Side-chain preferences of a minibinder against HisH

The surface covered by the binder lay on HisH, a subunit of imidazole glycerol phosphate synthase from the Terrabacteria group. It comprised strands bearing exposed aromatic side chains, the loops around them and an adjoining helical patch. The binder was a 70-residue miniprotein that met this surface with two helices. Binding was never measured, and all structures and effects described here were computed predictions.

Target sequence: MARIVIVDYGMGNLASVRNALRAVGFEAAVSDDPAAVAGADGLVLPGVGAFGTGMQNLARRGLDQAVRQAAAAGRPVLGICLGMQLLLAEGDEGGPRPGLGLLEGRVARLPDGLPLPQIGWNLVEPQRDHPLFAGLPTPFWAYFDHAYAVEGEPPSTALALTDYGRTYPSVVGRGNLLGIQFHPEKSSRAGLRMLANWGRMVCDLISTRPST

Starting binder sequence: GLKNLSKKERKRRKKQIRRVEKAFRDFGIAANEIADEAFDNGEFDLEEEFYNMSREAFKEAKKALRLLDN

The predicted pose of the binder on its target:
């Protein structure tokens, strides 16, 4: 059975993610132990709150390096909401700060003119086929709760786009790394389908890893 | 459309539309909170009903926002 670890770096949203994974057949351990994080078969980086606080909390516990180690080892890493943002190169919520630097992109406040934070259901537009979207309609509705998003021209890692005052990547990914700006654990059947798809990707990668 | 209104009338109409949007958004948020609790409690029929209501409210909120661009 795959060892999925939800990284506990003190930014919340742990129980909802674990409950959603369990609902689709995947047990996950919540841990703040860098060794458990670095050795996991798949990682979920959850969380809500400010980018700067999130990075401080990861660094304080050595979890930033543990996540980088798992990513470098080719283990699937799924960032959700704040966790997606922390996978990126930079963000400025709570002050300008480098991210984990695992995916390109900079996080900035969404433009004024619409209510912020964006709270509620909005459309997600997949830009290409990807196993994460298997069995989902195109587009699909998902639940958002954020005021900051990737700014500028969508990067080559953009897998899906959403419009809220401007168009921005709502899903990013490259190789074993995926980021979701919305909350799949709160997005009903579509969100649960995505989590099931990701859990399957973890299991598939275990079966293809070289023996060491 | 908003194009046929005076500047003062256009501003007033946009404020009215924003109030409609907020009403739908607030309803959708409240419905979503019920759905989240129902999911955590294993009440999946109730969860589905309130997620559906929430999504529909946000569809209407989005329609209202599009009227602000006229």
């Amino acid at each position: 059975m795959a060892r999925i670890v939800i990284v506990d770096y003190g930014m919340g949203n742990l129980a909802s993610v674990r409950n959603a994974l369990r609902a689709v057949g995947f047990e996950a351990a919540v841990s703040d132990d860098p060794a458990a994080v670095a050795g996991a078969d798949g990682l979920v980086l959850p969380g809500v709150g400010a980018f700067g606080t999130g990075m401080q909390n990861l660094a304080r516990r050595g979890l930033d390096q543990a996540v980088r180690q798992a990513a470098a080892a080719g283990r699937p890493v799924l960032g959700i909401c704040l966790g997606m943002q922390l996978l990126l190169a930079e963000g400025d919520e709570g002050g300008p700060r480098p991210g984990l630097g695992l995916l390109e992109g900079r996080v900035a406040r969404l433009p004024d003119g619409l209510p912020l934070p964006q709270i509620g259901w909005n459309l997600v537009e997949p830009q290409r086929d990807h196993p994460l979207f298997a069995g989902l309609p195109t587009p699909f509705w998902a639940y958002f709760d954020h005021a900051y998003a990737v700014e500028g021209e969508p990067p080559s890692t953009a897998l899906a786009l959403t419009d809220y005052g401007r168009t921005y990547p709502s899903v990013v990914g490259r190789g074993n790394l995926l980021g979701i700006q919305f909350h799949p654990e709160k997005s009903s059947r579509a969100g649960l389908r995505m989590l099931a798809n990701w859990g399957r990707m973890v299991c598939d990668l275990i079966s293809t890893r070289p023996s060491t | 459309g908003l194009k046929n209104l005076s500047k003062k009338e256009r501003k007033r109409r946009k404020k009215q539309i924003r109030r409609v949007e907020k009403a739908f958004r607030d309803f959708g948020i409240a419905a979503n909170e019920i759905a989240d609790e129902a999911f955590d409690n294993g009440e999946f029929d109730l969860e589905e009903e309130f997620y559906n209501m929430s999504r529909e409210a946000f569809k209407e909120a989005k329609k209202a926002l599009r009227l602000l661009d006229n």

Each round was built on, and compared with, the current lead, initially the starting binder. All substitutions were in the binder.

Round 1 introduced p.Arg25His + p.Leu65Ala, and the predicted effect was negative. Arg25, in the first helix, had rested against target Pro115, and Leu65, in the second, against target Leu114. Both replacements were shorter and may have failed to reach this nonpolar loop, but the variant could not be placed reliably enough to tell. The starting binder remained the current lead.

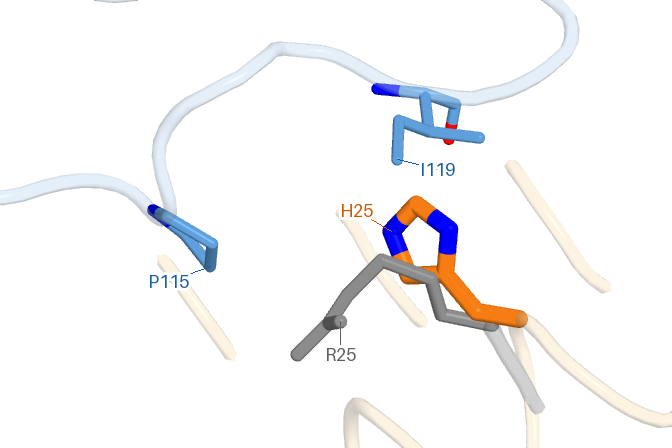
The p.Arg25His substitution near target Pro115 and Ile119, with the old side chain in gray, the new one in orange and target residues in blue. Dashes in these pictures mark polar contacts in a single prediction; some don't hold up in repeat predictions, and the text doesn't count them.

In round 2, p.Ile29Phe + p.Leu65Arg decreased predicted affinity and was set aside. Binder Ile29 had lain against the strand residue Ile119 of the target. A rigid ring may have fitted that aliphatic contact poorly, and arginine at position 65 would have brought a charge toward target Leu114. With no dependable model of the complex, neither explanation could be checked.

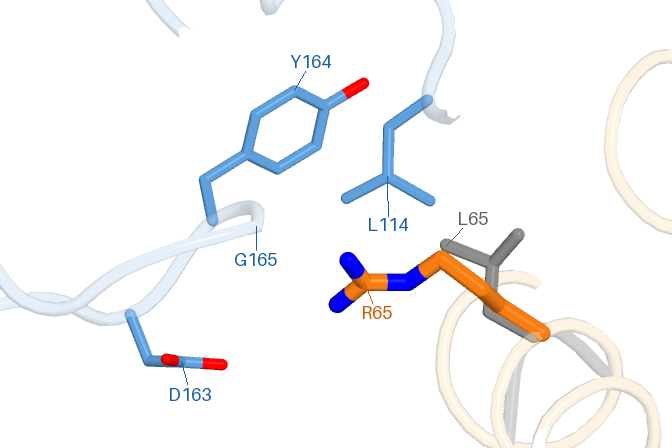
The p.Leu65Arg substitution, laid onto the earlier pose, with target Leu114, Asp163, Tyr164 and Gly165.

The round 3 combination, p.Phe44Ile + p.Ser54Val + p.Arg55Gly, was predicted to destabilize the complex and was not retained. In the binder's second helix, Phe44 had only grazed target Arg189, whereas Ser54 had hydrogen-bonded to target Trp121 and Arg55 had lain against Trp121 and Trp141. The new binding mode was uncertain. However, valine cannot form a side-chain hydrogen bond, and glycine offers no side chain and tends to weaken helices, so the tryptophans plausibly lost two partners at once.

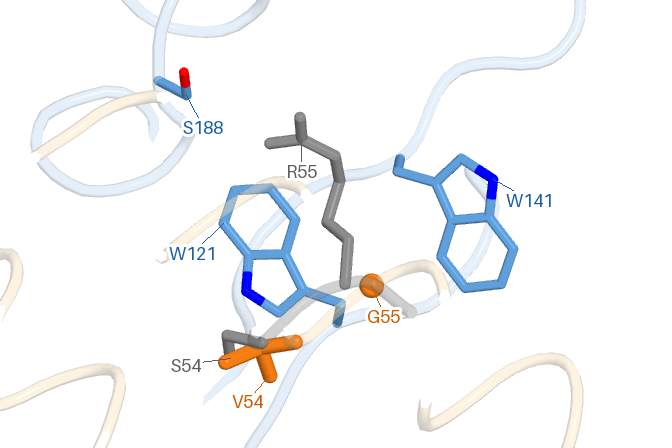
The p.Arg55Gly and p.Ser54Val substitutions, laid onto the earlier pose, with target Trp121, Trp141 and Ser188.

Round 4 tested p.Arg55Tyr + p.Phe58Trp + p.Leu65Phe, and predicted affinity decreased sharply. Binder Phe58 had covered target Ile119, Gly120 and Trp121, where the glycine's lack of a side chain would let a ring lie close to the strand. Three bulkier or stiffer residues along one helix face may have crowded the interface, although no trustworthy arrangement emerged to confirm this. The current lead was unchanged.

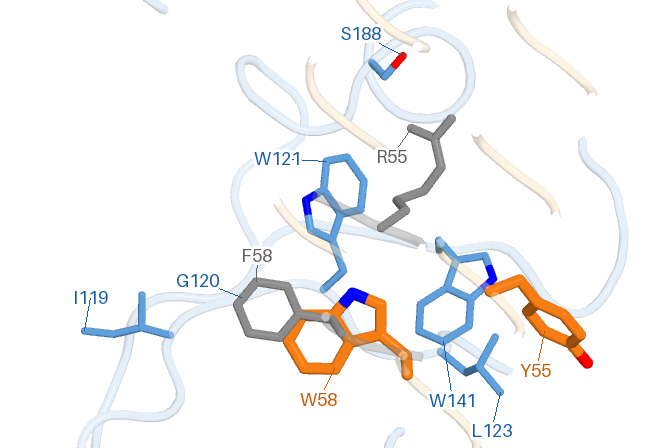
The p.Phe58Trp and p.Arg55Tyr substitutions with target Ile119, Gly120, Trp121, Leu123, Trp141 and Ser188.

For p.Arg18Phe + p.Asn32Gln, in round 5, the predicted effect was strongly positive. In the first helix, Asn32 had hydrogen-bonded to target Trp121 and contacted Tyr143. Gln32, one methylene longer, preserved both interactions, added packing against Trp121 and formed a hydrogen bond to the backbone of target Lys186. Arg18 had made no persistent contact, and Phe18 only brushed target Gly113. Elsewhere, binder Tyr51 gained contact with Lys186, while Glu47 lost its salt bridge to target Arg189. The longer reach of the amide was the likelier source of the gain, though neither substitution was tested alone. This variant became the current lead.

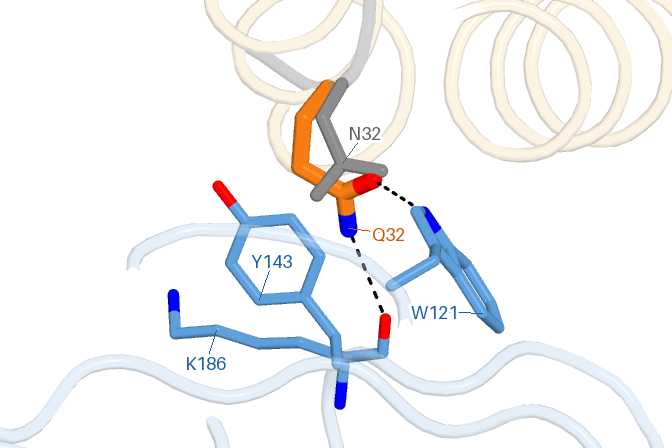
The p.Asn32Gln substitution with target Trp121, Tyr143 and Lys186.

Round 6 brought p.Glu21Val + p.Ser54Asp, which was predicted to destabilize the complex severely and was discarded. Binder Glu21 had been at the fringe of the interface, near target Pro115, while Ser54 had bonded to Trp121. Aspartate can accept hydrogen bonds, but its charge is costly to bury beside an aromatic ring. As with valine earlier, position 54 may have lacked room for more than serine, but the variant's placement was too uncertain to show it.

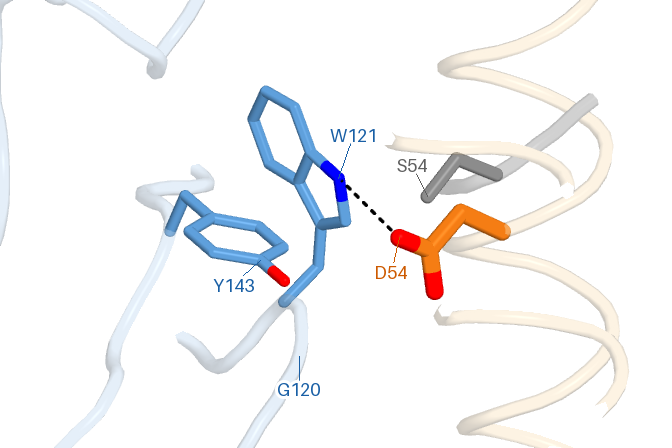
The p.Ser54Asp substitution with target Gly120, Trp121 and Tyr143.

With p.Phe44Tyr + p.Arg55Lys + p.Lys62Leu in round 7, predicted affinity increased. Position 44 had no lasting target contact before or after, and Lys55 lay against Trp121 and Trp141 as arginine had. Lys62 had hydrogen-bonded to target Asn122, whereas Leu62 nestled against Asn122, Trp141 and Tyr164. Binder Leu65 also gained contacts with target Pro115 and Tyr164, although Gln32 lost its packing on Trp121. This suggested that a nonpolar cluster against the aromatic residues was worth more than the lost hydrogen bond, without isolating the contribution of Leu62. All three substitutions were carried forward.

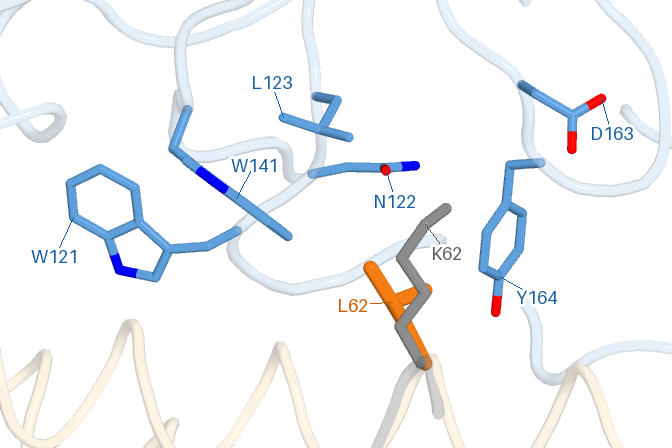
The p.Lys62Leu substitution with target Trp121, Asn122, Leu123, Trp141, Asp163 and Tyr164.

In round 8, p.Arg25Leu + p.Phe39Tyr had a strongly negative predicted effect, leaving the round 7 design as the current lead. Binder Phe39 had sat on the target's helical patch, against Asn19, Ala20, Ala23 and Leu192. Tyrosine would add a hydroxyl to this largely nonpolar site, and leucine, like histidine before it, might not reproduce the contact of Arg25 with target Pro115. Either could have been responsible, since no reliable binding mode was found.

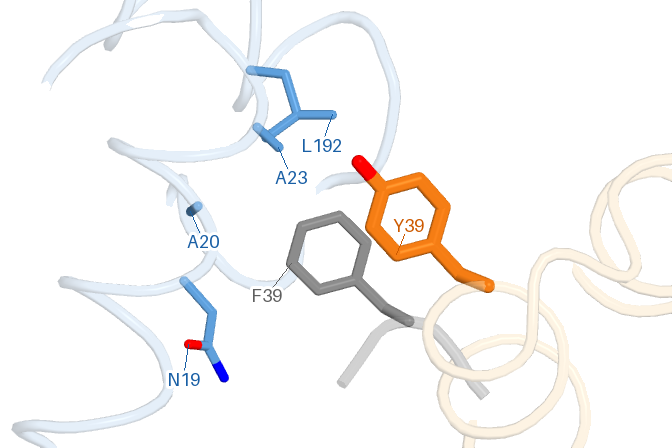
The p.Phe39Tyr substitution with target Asn19, Ala20, Ala23 and Leu192.

Predicted affinity decreased greatly in round 9 with p.Glu47Val + p.Phe58Leu, and the pair was dropped. Neither glutamate nor valine at position 47 held a target contact. Leu58 kept none of the contacts that Phe58 had made with target Ile119, Gly120 and Trp121. Binder Arg25 also parted from Pro115, and Tyr51 from Trp121. Hydrophobicity alone therefore seemed insufficient at position 58, where a flat ring probably helped to seat the binder.

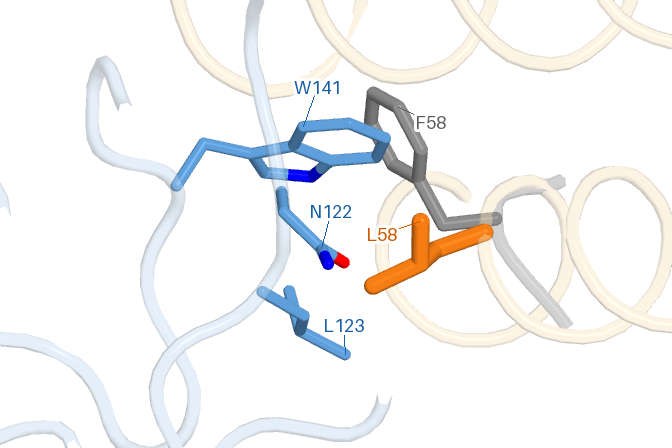
The p.Phe58Leu substitution, with the old binder laid onto the new pose, near target Asn122, Leu123 and Trp141.

Round 10 examined p.Ser54Thr + p.Phe58Lys, which was predicted to destabilize the complex markedly and was not kept. Threonine retained the hydroxyl with which Ser54 had bonded to target Trp121, but added a methyl branch. Lysine put a flexible, charged chain where the ring had covered the strand. The model gave no firm placement, and the simultaneous loss of Phe58 left open whether threonine itself was tolerated.

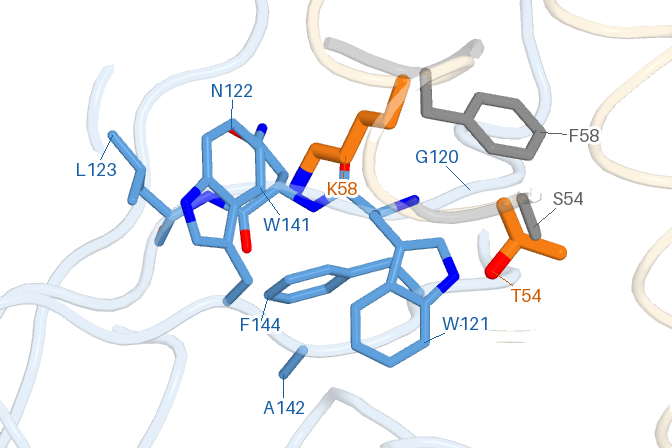
The p.Phe58Lys and p.Ser54Thr substitutions, laid onto the earlier pose, with target Gly120, Trp121, Asn122, Leu123, Trp141, Ala142 and Phe144.

In round 11, p.Ser6Pro + p.Asn70Gln left predicted affinity essentially unchanged. Both positions lay in loops near the binder's ends and made no regular target contact in either form. A salt bridge appeared between binder Asp36 and target Lys186 without evident benefit, and the current lead was retained.

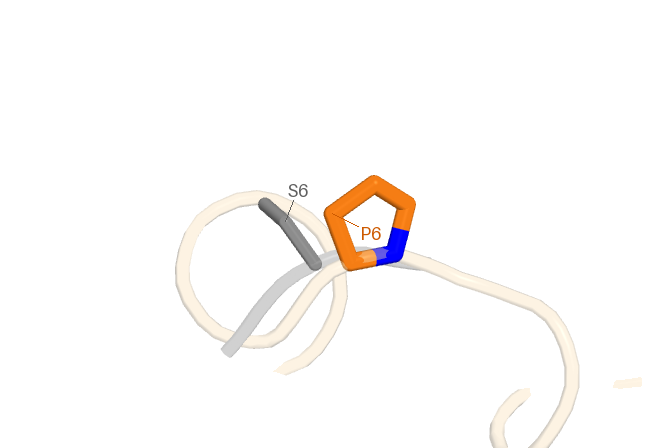
The p.Ser6Pro substitution, with no target residue close enough to be drawn.

The predicted effect of p.Gln32Ile + p.Tyr51Arg + p.Leu65Val in round 12 was strongly negative, and the variant was abandoned. Isoleucine could not make the hydrogen bonds of Gln32 to target Trp121 and the Lys186 backbone. Tyr51 had packed against target Trp121, Lys186 and Ser188, so arginine would have exchanged a ring for a positive charge near a lysine. Valine shortened the side chain facing target Leu114, Pro115 and Tyr164. The binder's position became unresolved, and the loss could not be apportioned among the three.

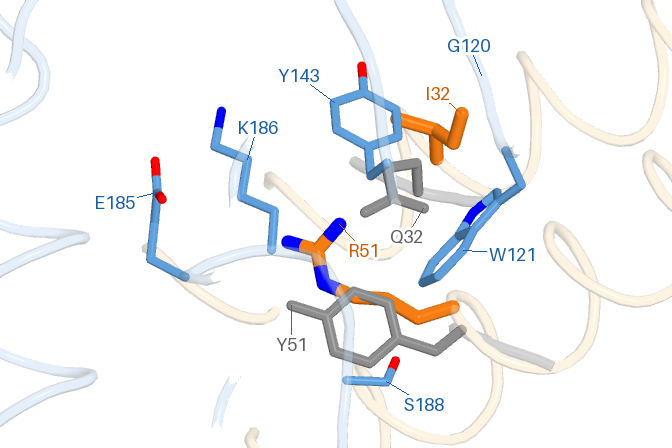
The p.Tyr51Arg and p.Gln32Ile substitutions with target Gly120, Trp121, Tyr143, Glu185, Lys186 and Ser188.

Round 13 introduced p.Phe39Asp + p.Glu48Met, and predicted affinity decreased. Asp39 lost the contacts of phenylalanine with the helical patch and only skimmed target Glu185, a residue of like charge. Met48 lay against target Arg189 but could not maintain the salt bridge that Glu48 had formed with it. Binder Asp40 also lost a hydrogen bond to target Asn19, and Tyr51 its contact with Trp121. The pair appeared to put charge where the target favored a ring, and remove it where it had a partner. Neither was adopted.

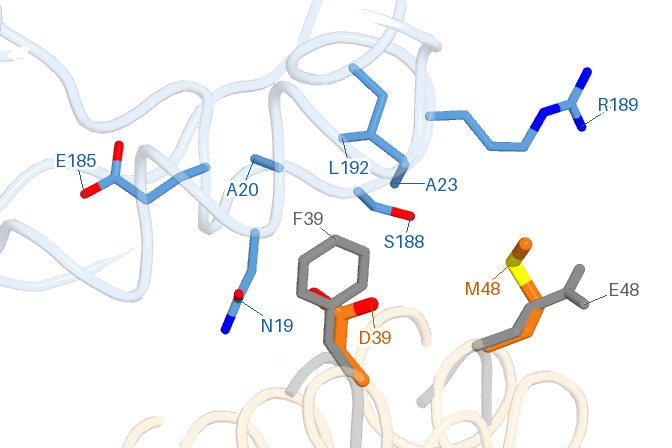
The p.Phe39Asp and p.Glu48Met substitutions with target Asn19, Ala20, Ala23, Glu185, Ser188, Arg189 and Leu192.

For p.Lys14Glu + p.Arg66Lys in round 14, the predicted effect was about neutral. These helical positions had no sustained target contact before or after, which probably explained why even a charge reversal was tolerated. The salt bridge from binder Asp36 to target Lys186 appeared again, and the current lead stayed as it was.

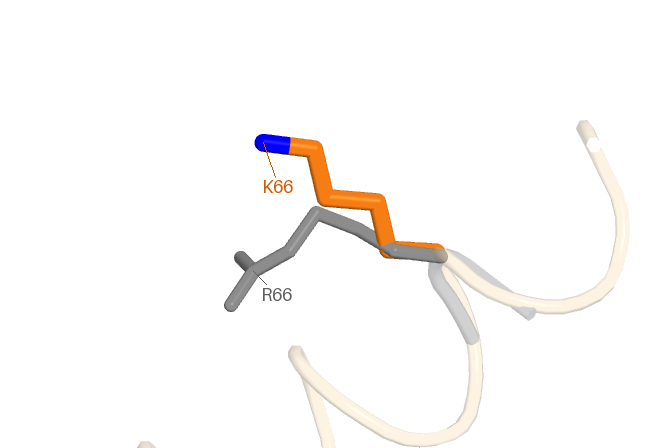
The p.Arg66Lys substitution, with no target residue close enough to be drawn.

Round 15 combined p.Ser6Pro + p.Glu47Ala, which was predicted to stabilize the complex. Neither position held a target contact before or after. However, the neighboring binder residue Glu48 gained a hydrogen bond to target Ser188 and packing against Arg189, and the bridge from Asp36 to Lys186 returned. Because both Pro6 and that bridge had occurred without benefit in round 11, Ala47 was the more probable contributor. A small, helix-favoring residue may have let Glu48 settle against the target, although this indirect mechanism remained conjecture. Both substitutions were kept.

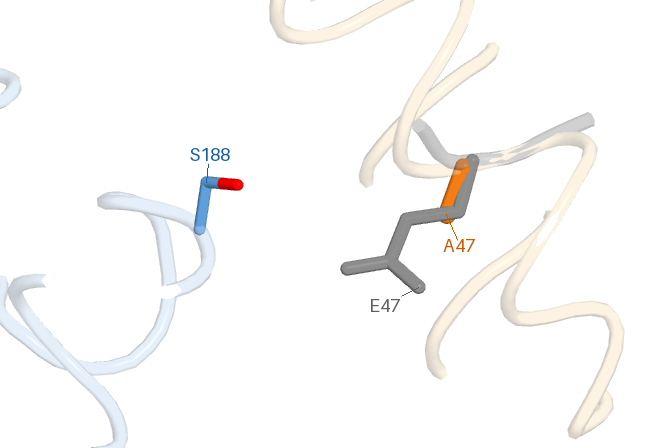
The p.Glu47Ala substitution with target Ser188.

The round 15 design was the best overall, with a confidently modelled interface and much higher predicted affinity than the starting binder. It carried p.Ser6Pro + p.Arg18Phe + p.Asn32Gln + p.Phe44Tyr + p.Glu47Ala + p.Arg55Lys + p.Lys62Leu.

Final binder sequence: GLKNLPKKERKRRKKQIFRVEKAFRDFGIAAQEIADEAFDNGEYDLAEEFYNMSKEAFKEALKALRLLDN

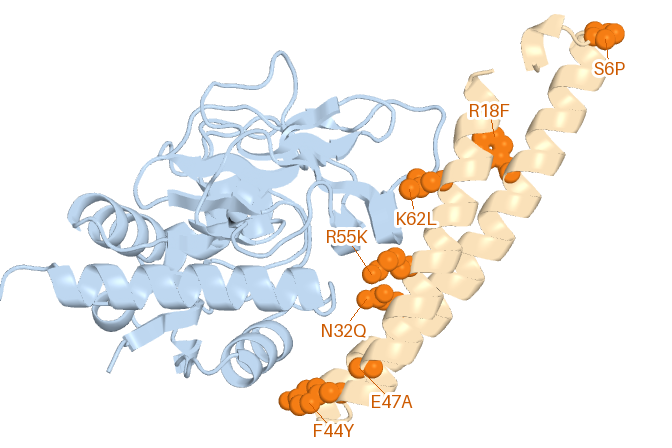
The whole final complex, with the target in pale blue, the binder in pale orange and side chains that differ from the start as orange spheres.

Taken together, the predictions favored a binder organized around target Trp121. On the binder, this meant a glutamine at 32 long enough to bond to both Trp121 and the Lys186 backbone, tyrosine at 51, a small hydroxyl at 54, a long aliphatic stem such as that of lysine at 55, and phenylalanine at 58, with Ile29 meeting target Ile119 alongside. On one flank, they favored leucines at 62 and 65 against target Trp141, Tyr164, Leu114 and Pro115, the last also contacted by Phe18. On the other, they favored Phe39 on target Ala20, Ala23 and Leu192, with polar partners around it: Asp40 for Ser16 and Asn19, and Glu48 for Ser188 and Arg189, next to a small residue at 47.

The predictions disfavored variants that enlarged Ser54, replaced Phe39 or Phe58, resized Leu65, shortened Arg25, or put charge on the nonpolar patches. Since substitutions were always made in groups, these preferences were inferred from recurring patterns and were not established position by position.